Biochemist: The target is a bacterial SHSP domain-containing protein, with this sequence: MSTNLQQFRENMTDAWDRLVQGWSQGWNELSRRASGAMTRFGPKRRGDGDEPSRHAQQHALRSSGWGVLAAEVFDDEDRVRVRLEAPGMHKDDLNLTVLDNCLLVRGEKHFEDDRSDGRYRITERAYGVFERSIPLPAAVDSDRAEARYEHGVLRVELPKTAPQGRRRVTVG

The starting minibinder is: PSLKEIMRMHNESFDKYIARAEKIIEKYERKKDEVAKNVKSPKERDRIEKQLFKDFDREFDALLREYYREMDRILAQ

In silico complex, binder last:
């Protein structure tokens, strides 16, 4: 393949990524204006693993935006318990990290394209990658943290008494 | 406008600029193919293709500046 042809391909990929980055910057600003349970869902960047088609990326944007990921934080004597509603995901799509007394939840809700003769009448589900930061009321021992994902709810148990702990929690 | 409406406007603006970006990309892919087909001299082909790269970058940068200006306007509401 000639150097010129490869340069064209690289320039066009970079150009596309600059547009997506612009969208992401604006979406981050809008997300900061929102409070509570509203969680943004955004597109994957082209350079992330197996790239979805441009068409699939546009479908995810048009069918997503804001989703509600409602959380409960229960402050018990010896632990903090967090419940996060995260319907329509698989446990392997969820990543949890404890950092600076916050539980950081990252994940991806995948779009299911029905590519049939039908059409959507109502489109209210949010799809794509998300990140939610949940403040914790006390210092926790992340090394002893446990997480379960069942029936669309992520449940995390975080024992107290860890002034220092691991920055990552494995989802079971 | 409500925050929900501003978010919808943000996404609709992006869709518009994506469609325009696709047209620019298709235009320069076609120009590249025409040069490869019609220009016989390897030295002249290389020179013209380098100019196409510069023209693409200039045109796409103009699109991006338009998009960022529109985004700023939407976010200021």
């Amino acid at each position: 393949m000639s150097t010129n042809l490869q340069q064209f391909r690289e320039n066009m990929t970079d150009a596309w990524d600059r547009l997506v980055q612009g969208w992401s910057q604006g979406w981050n600003e809008l997300s900061r204006r929102a409070s509570g349970a509203m969680t943004r869902f955004g597109p994957k960047r082209r350079g992330d693993g197996d790239e979805p088609s441009r068409h699939a990326q546009q479908h995810a944007l048009r069918s997503s935006g804001w989703g509600v990921l409602a959380a409960e934080v229960f402050d018990d004597e010896d632990r903090v318990r967090v419940r996060l509603e995260a319907p329509g995901m698989h446990k392997d799509d969820l990543n949890l990290t404890v950092l600076d007394n916050c539980l950081l939840v990252r994940g991806e809700k995948h779009f299911e394209d029905d590519r049939s003769d039908g059409r959507y009448r109502i489109t209210e589900r949010a799809y794509g990658v998300f990140e939610r930061s949940i403040p914790l009321p006390a210092a926790v021992d992340s090394d002893r943290a446990e997480a379960r994902y069942e029936h669309g709810v992520l449940r995390v148990e975080l024992p107290k008494t860890a002034p220092q702990g691991r920055r990552r929690v494995t989802v079971g | 406008p409500s925050l929900k409406e501003i978010m919808r406007m943000h996404n609709e603006s992006f869709d518009k600029y994506i469609a325009r970006a696709e047209k620019i990309i298709e235009k320069y892919e076609r120009k590249k193919d025409e040069v490869a087909k019609n220009v016989k001299s390897p030295k002249e082909r290389d020179r013209i293709e380098k100019q196409l790269f510069k023209d693409f970058d200039r045109e796409f940068d103009a699109l991006l500046r338009e998009y960022y200006r529109e985004m700023d306007r939407i976010l200021a509401q």

Structural biologist: All the structures and binding effects discussed here are predicted, not measured.

Biochemist: Does valine in place of the binder's Phe14 gain or lose affinity compared with the start?

Structural biologist: It loses a great deal of predicted affinity. Phe14, in the binder's first helix, nestles against target Leu19, Val20, Trp23 and Leu61. With valine, no reliable bound arrangement emerges. It is probably too small to fill that hydrophobic patch.

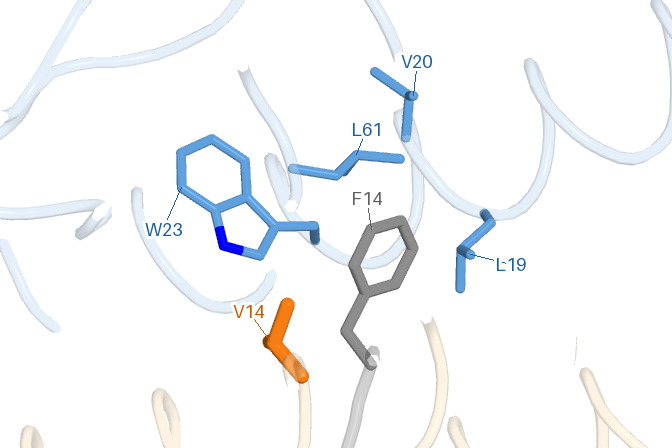
Valine (orange) in place of binder Phe14 (gray), with target Leu19, Val20, Trp23 and Leu61 in blue. These views use one predicted model apiece and draw its polar contacts as dashes; the text follows the consensus of the predictions, so the two can differ.

Biochemist: Might threonine in place of Tyr67 make this a weaker binder?

Structural biologist: Yes, it is predicted to be weaker. Tyr67, in the binder's second helix, lies against target Leu19 and Gly22 and hydrogen-bonds to the backbone of Trp23. Threonine touches Leu19 and Trp23 but lacks that bond, presumably because its reach is shorter. Other contacts shift too, and binder Asn11 loses its own bond to Trp23.

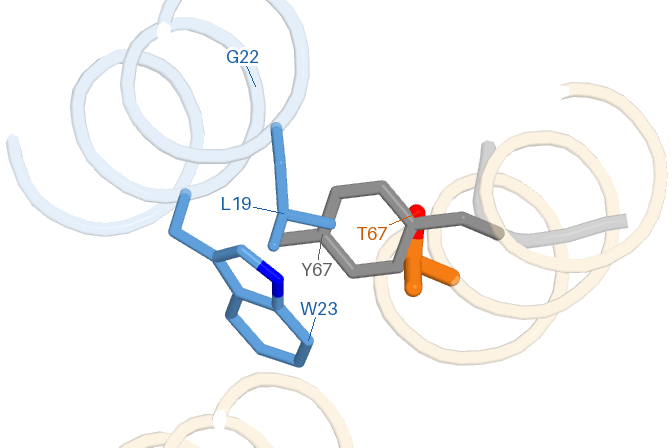
Threonine in place of binder Tyr67, with target Leu19, Gly22 and Trp23.

Biochemist: Give me a call on threonine in place of Asp46: keep, cut, or indifferent?

Structural biologist: Cut; predicted binding worsens. Asp46, in the second helix, hydrogen-bonds to target Asn4. Threonine may be a poorer partner for that amide, but the variant's placement is too uncertain to tell.

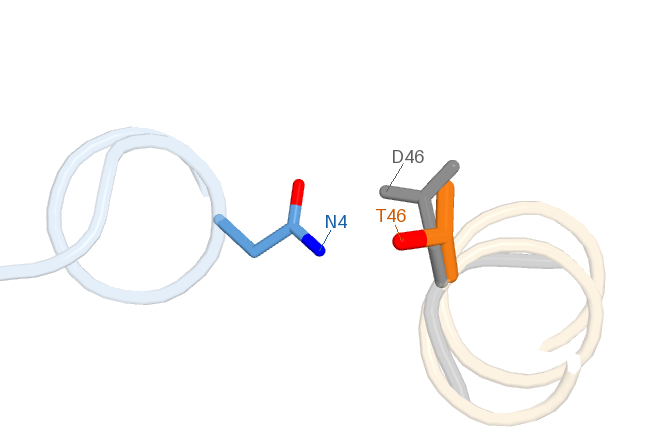
Threonine in place of binder Asp46, laid onto the earlier design's pose, with target Asn4.

Biochemist: Does leucine in place of His10 gain or lose affinity?

Structural biologist: It loses heavily in the prediction. From the first helix, His10 sits among target Trp23, Gly26, Trp27 and Leu30 and hydrogen-bonds to the Trp23 backbone. The variant gives no dependable complex. Leucine has neither a flat ring nor a polar group, and this site may need both.

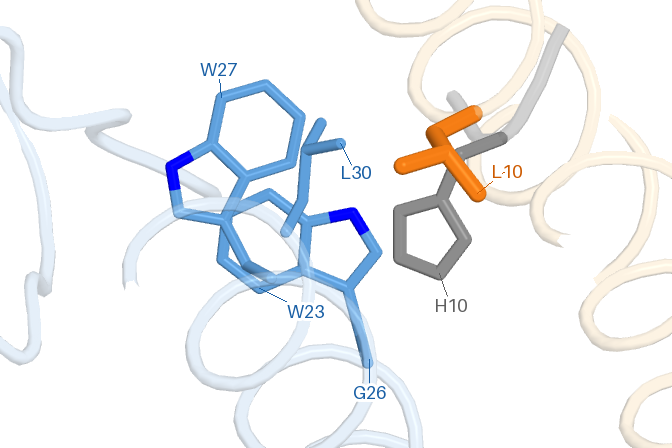
Leucine in place of binder His10, with target Trp23, Gly26, Trp27 and Leu30.

Biochemist: I wonder whether phenylalanine in place of Lys32 weakens binding.

Structural biologist: It is predicted to strengthen it, in fact, making this the best design so far. Lys32, in the first helix, rests against target Leu5 and Phe8. Phenylalanine keeps both contacts and adds Asn4. An aromatic ring probably suits those two oily side chains better than a charged lysine does.

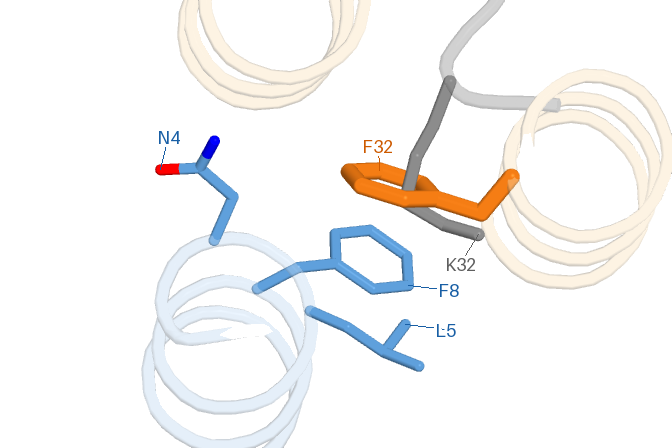
Phenylalanine in place of binder Lys32, with target Asn4, Leu5 and Phe8.

Biochemist: With Phe32 carried forward, what is your call on tyrosine in place of Leu75?

Structural biologist: Cut; computed binding is far worse. Leu75, near the end of the second helix, meets target Leu30, and a backbone hydrogen bond links it to Arg33. The variant cannot be placed with confidence, so crowding by the larger ring is only a possible explanation.

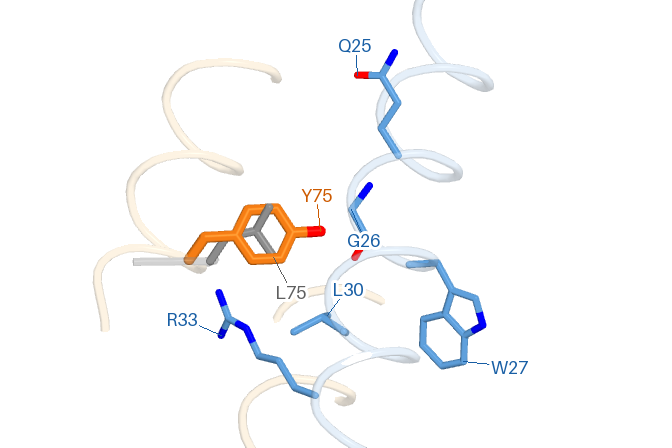
Tyrosine in place of binder Leu75, laid onto the earlier design's pose, with target Gln25, Gly26, Trp27, Leu30 and Arg33.

Biochemist: Does methionine in place of Phe14 gain or lose against the best design so far?

Structural biologist: It loses predicted affinity. Methionine reaches target Leu19, Val20 and Trp23 just as phenylalanine does, and binder Ala21 picks up target Trp16, so the contacts don't explain the loss. A flexible chain may fill the patch less snugly than a rigid ring.

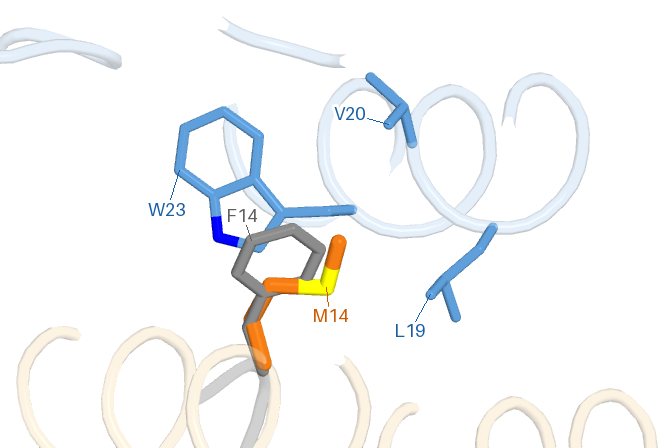
Methionine in place of binder Phe14, with target Leu19, Val20 and Trp23 and the old binder laid onto the new pose.

Biochemist: Would lysine in place of Met7 make a weaker binder?

Structural biologist: Yes, it is expected to be much weaker. Met7, in the first helix, leans on target Trp27 and Leu30, and lysine touches the same pair. The likely cost is holding a charge against such a hydrophobic surface.

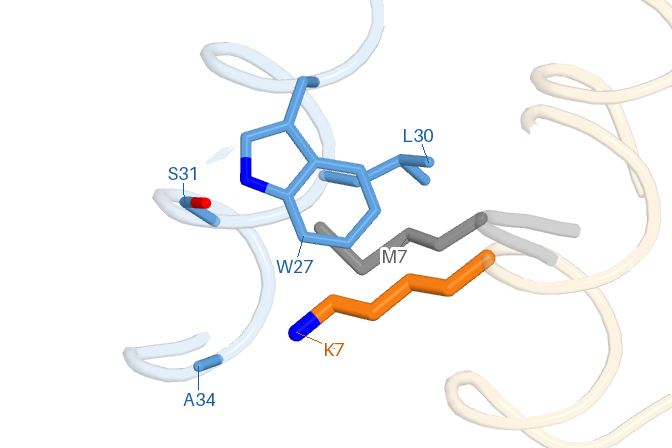
Lysine in place of binder Met7, with target Trp27, Leu30, Ser31 and Ala34.

Biochemist: Tryptophan in place of Leu64: keep, cut, or indifferent?

Structural biologist: Cut; modelled binding worsens. Leu64, in the second helix, contacts target Arg18 and Leu19, whereas tryptophan meets only Arg18. Binder His10 also loses a hydrogen bond to the backbone of target Trp27, suggesting that the bulky ring disturbs the fit further along.

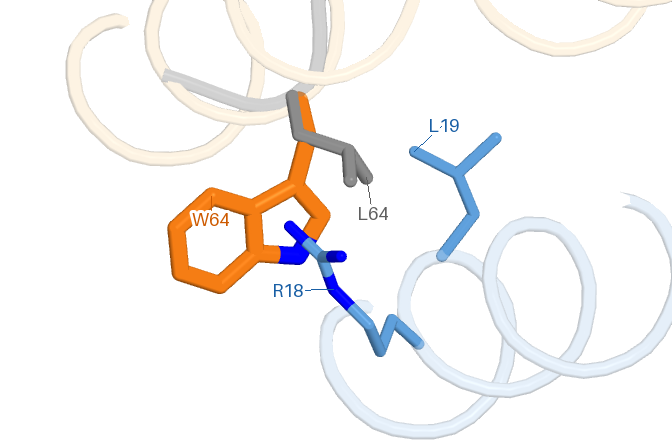
Tryptophan in place of binder Leu64, with target Arg18 and Leu19 and the old binder laid onto the new pose.

Biochemist: Explain whether arginine in place of Met71 gains or loses affinity.

Structural biologist: It gains predicted affinity and becomes the best design so far. Met71, in the second helix, simply rests on target Gly22. Arginine hydrogen-bonds to that glycine's backbone and to target Gln25, and these bonds plausibly account for the gain. Elsewhere, binder Met7 reaches target Pro135, and binder Ala21 meets target Trp16.

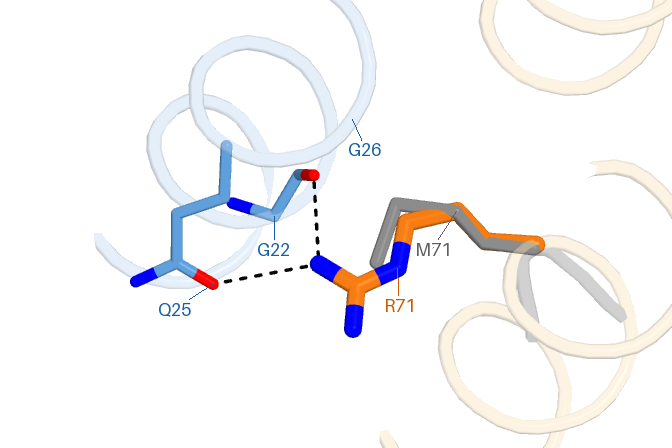
Arginine in place of binder Met71, with target Gly22, Gln25 and Gly26 and the old binder laid onto the new pose.

Biochemist: On top of Phe32 and Arg71, do leucine in place of Ile6 and tyrosine in place of Ile18 together make binding weaker?

Structural biologist: Not weaker, just about equivalent in the prediction, so neither is retained. Both lie in the first helix. Leucine preserves the contact with target Leu30, while tyrosine keeps target Trp16 but gives up Leu19. Both positions may be tolerant, although opposite effects could be cancelling.

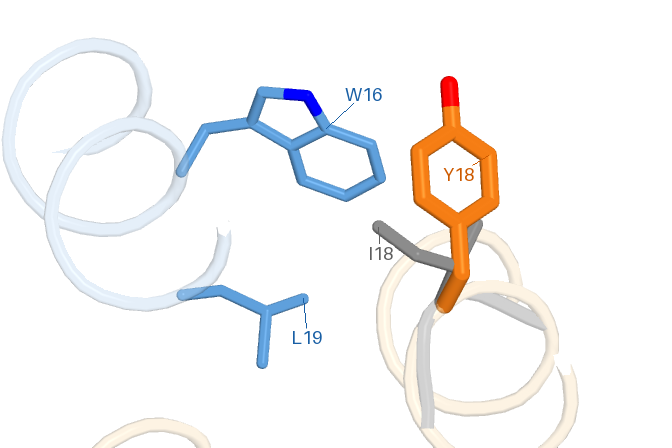
Tyrosine in place of binder Ile18, with target Trp16 and Leu19 and the old binder laid onto the new pose.

Biochemist: What is your call on leucine in place of Gln77?

Structural biologist: Indifferent; predicted binding is essentially flat, and glutamine stays. At this tip of the binder, outside the helices, neither side chain makes lasting contact with the target.

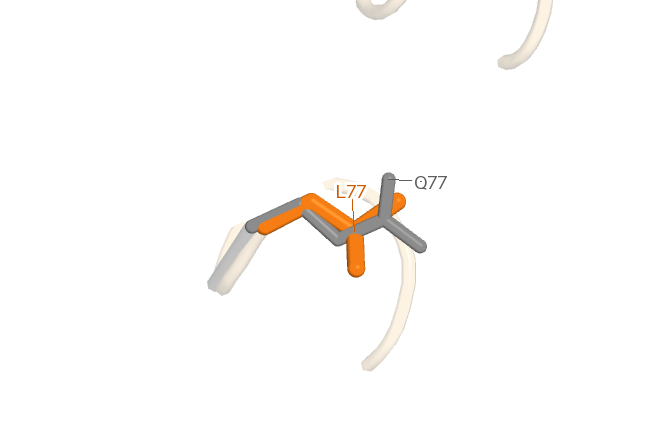
Leucine in place of binder Gln77, with the old binder laid onto the new pose and no target residue near enough to draw.

Biochemist: Does a variant with tryptophan in place of Glu26 and glutamine in place of Tyr67 gain or lose affinity?

Structural biologist: It loses computed affinity. Position 26, in the first helix, has no consistent target contact either way. Gln67 touches target Leu19 and bonds to its backbone, but forfeits tyrosine's contact with Gly22 and bond to Trp23. Losing tyrosine is the likelier cause, given the threonine variant, though the two mutations aren't separated here.

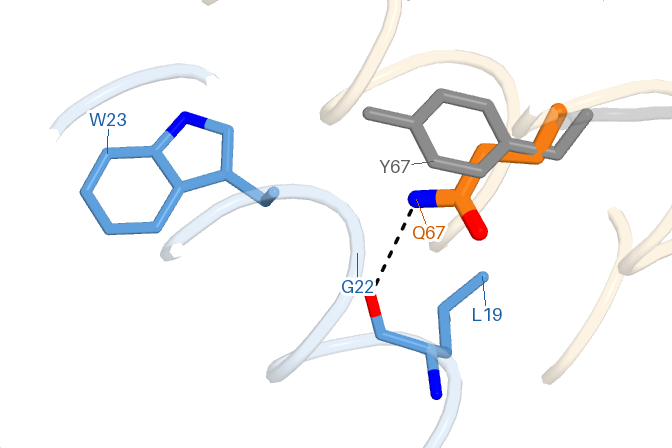
Glutamine in place of binder Tyr67, with target Leu19, Gly22 and Trp23.

Biochemist: Might asparagine in place of Asp57, together with lysine in place of Leu64, weaken the binder?

Structural biologist: No, predicted binding is about the same, and neither second-helix mutation is carried forward. Asparagine keeps aspartate's hydrogen bond to target Asn11. Lysine only grazes target Arg18 and Leu19, so leucine's close packing there may be dispensable, with bulk being tryptophan's problem.

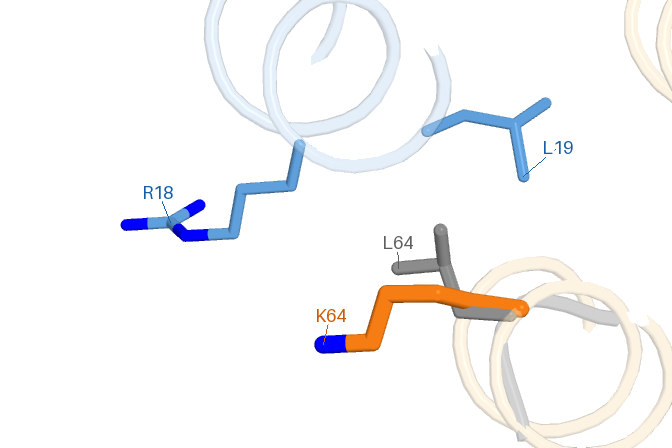
Lysine in place of binder Leu64, with target Arg18 and Leu19 and the old binder laid onto the new pose.

Biochemist: Give me a call on alanine in place of Ile18 with valine in place of Phe53.

Structural biologist: Keep; predicted binding improves. Alanine only brushes target Trp16 and Leu19, which isoleucine sits against. In the second helix, Phe53 touches target Gln7, Phe8 and Asn11, while valine retains just Phe8. Meanwhile, binder Phe32 gains contact with target Asn4, and binder Phe56 and Asp57 settle against target Asn11. Smaller side chains may let their neighbours sit closer, but neither mutation can take the credit alone.

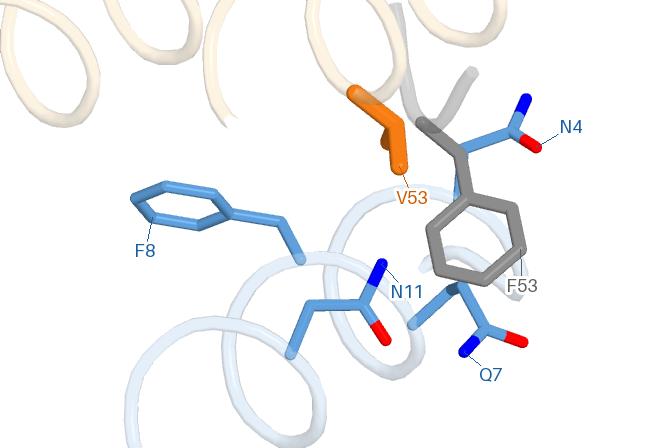
Valine in place of binder Phe53, with target Asn4, Gln7, Phe8 and Asn11.

Biochemist: Which design comes out best overall?

Structural biologist: The one carrying Ala18, Phe32, Val53 and Arg71. It has a confidently modelled interface and is predicted to bind far better than the start. Its sequence is: PSLKEIMRMHNESFDKYAARAEKIIEKYERKFDEVAKNVKSPKERDRIEKQLVKDFDREFDALLREYYRERDRILAQ

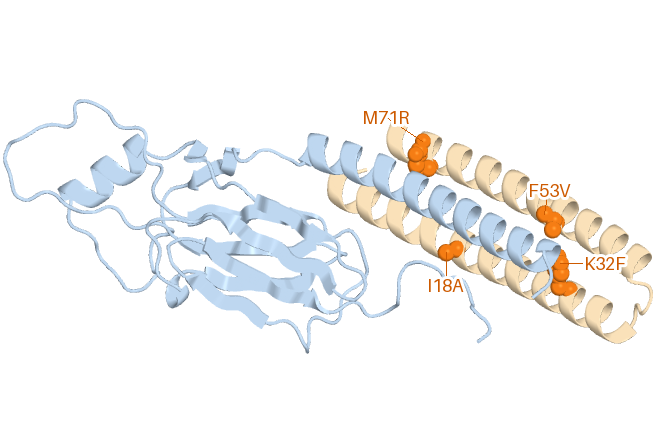
The whole final complex, with the target pale blue, the binder pale orange and side chains that differ from the start as orange spheres.

Biochemist: So what does this target want from a binder?

Structural biologist: The predictions favor two helices that cover the target's helical surface from Asn4 to Ala34. For packing, they favor phenylalanine at binder position 14 against target Leu19, Val20 and Trp23, another at 32 against target Leu5 and Phe8, and nonpolar Met7 and Leu75 on the binder beside target Leu30.

They also favor side chains that can hydrogen-bond to the target's backbone around Gly22 and Trp23, namely binder His10, Tyr67 and Arg71, along with binder Asp46 as a partner for target Asn4. Smaller residues at binder positions 18 and 53 are favored as a pair, while position 77 appears to matter little.

The changes to avoid in the binder, on these predictions, are removing the rings at 10, 14 or 67, putting lysine at 7 or threonine at 46, and introducing large aromatics at 64 or 75.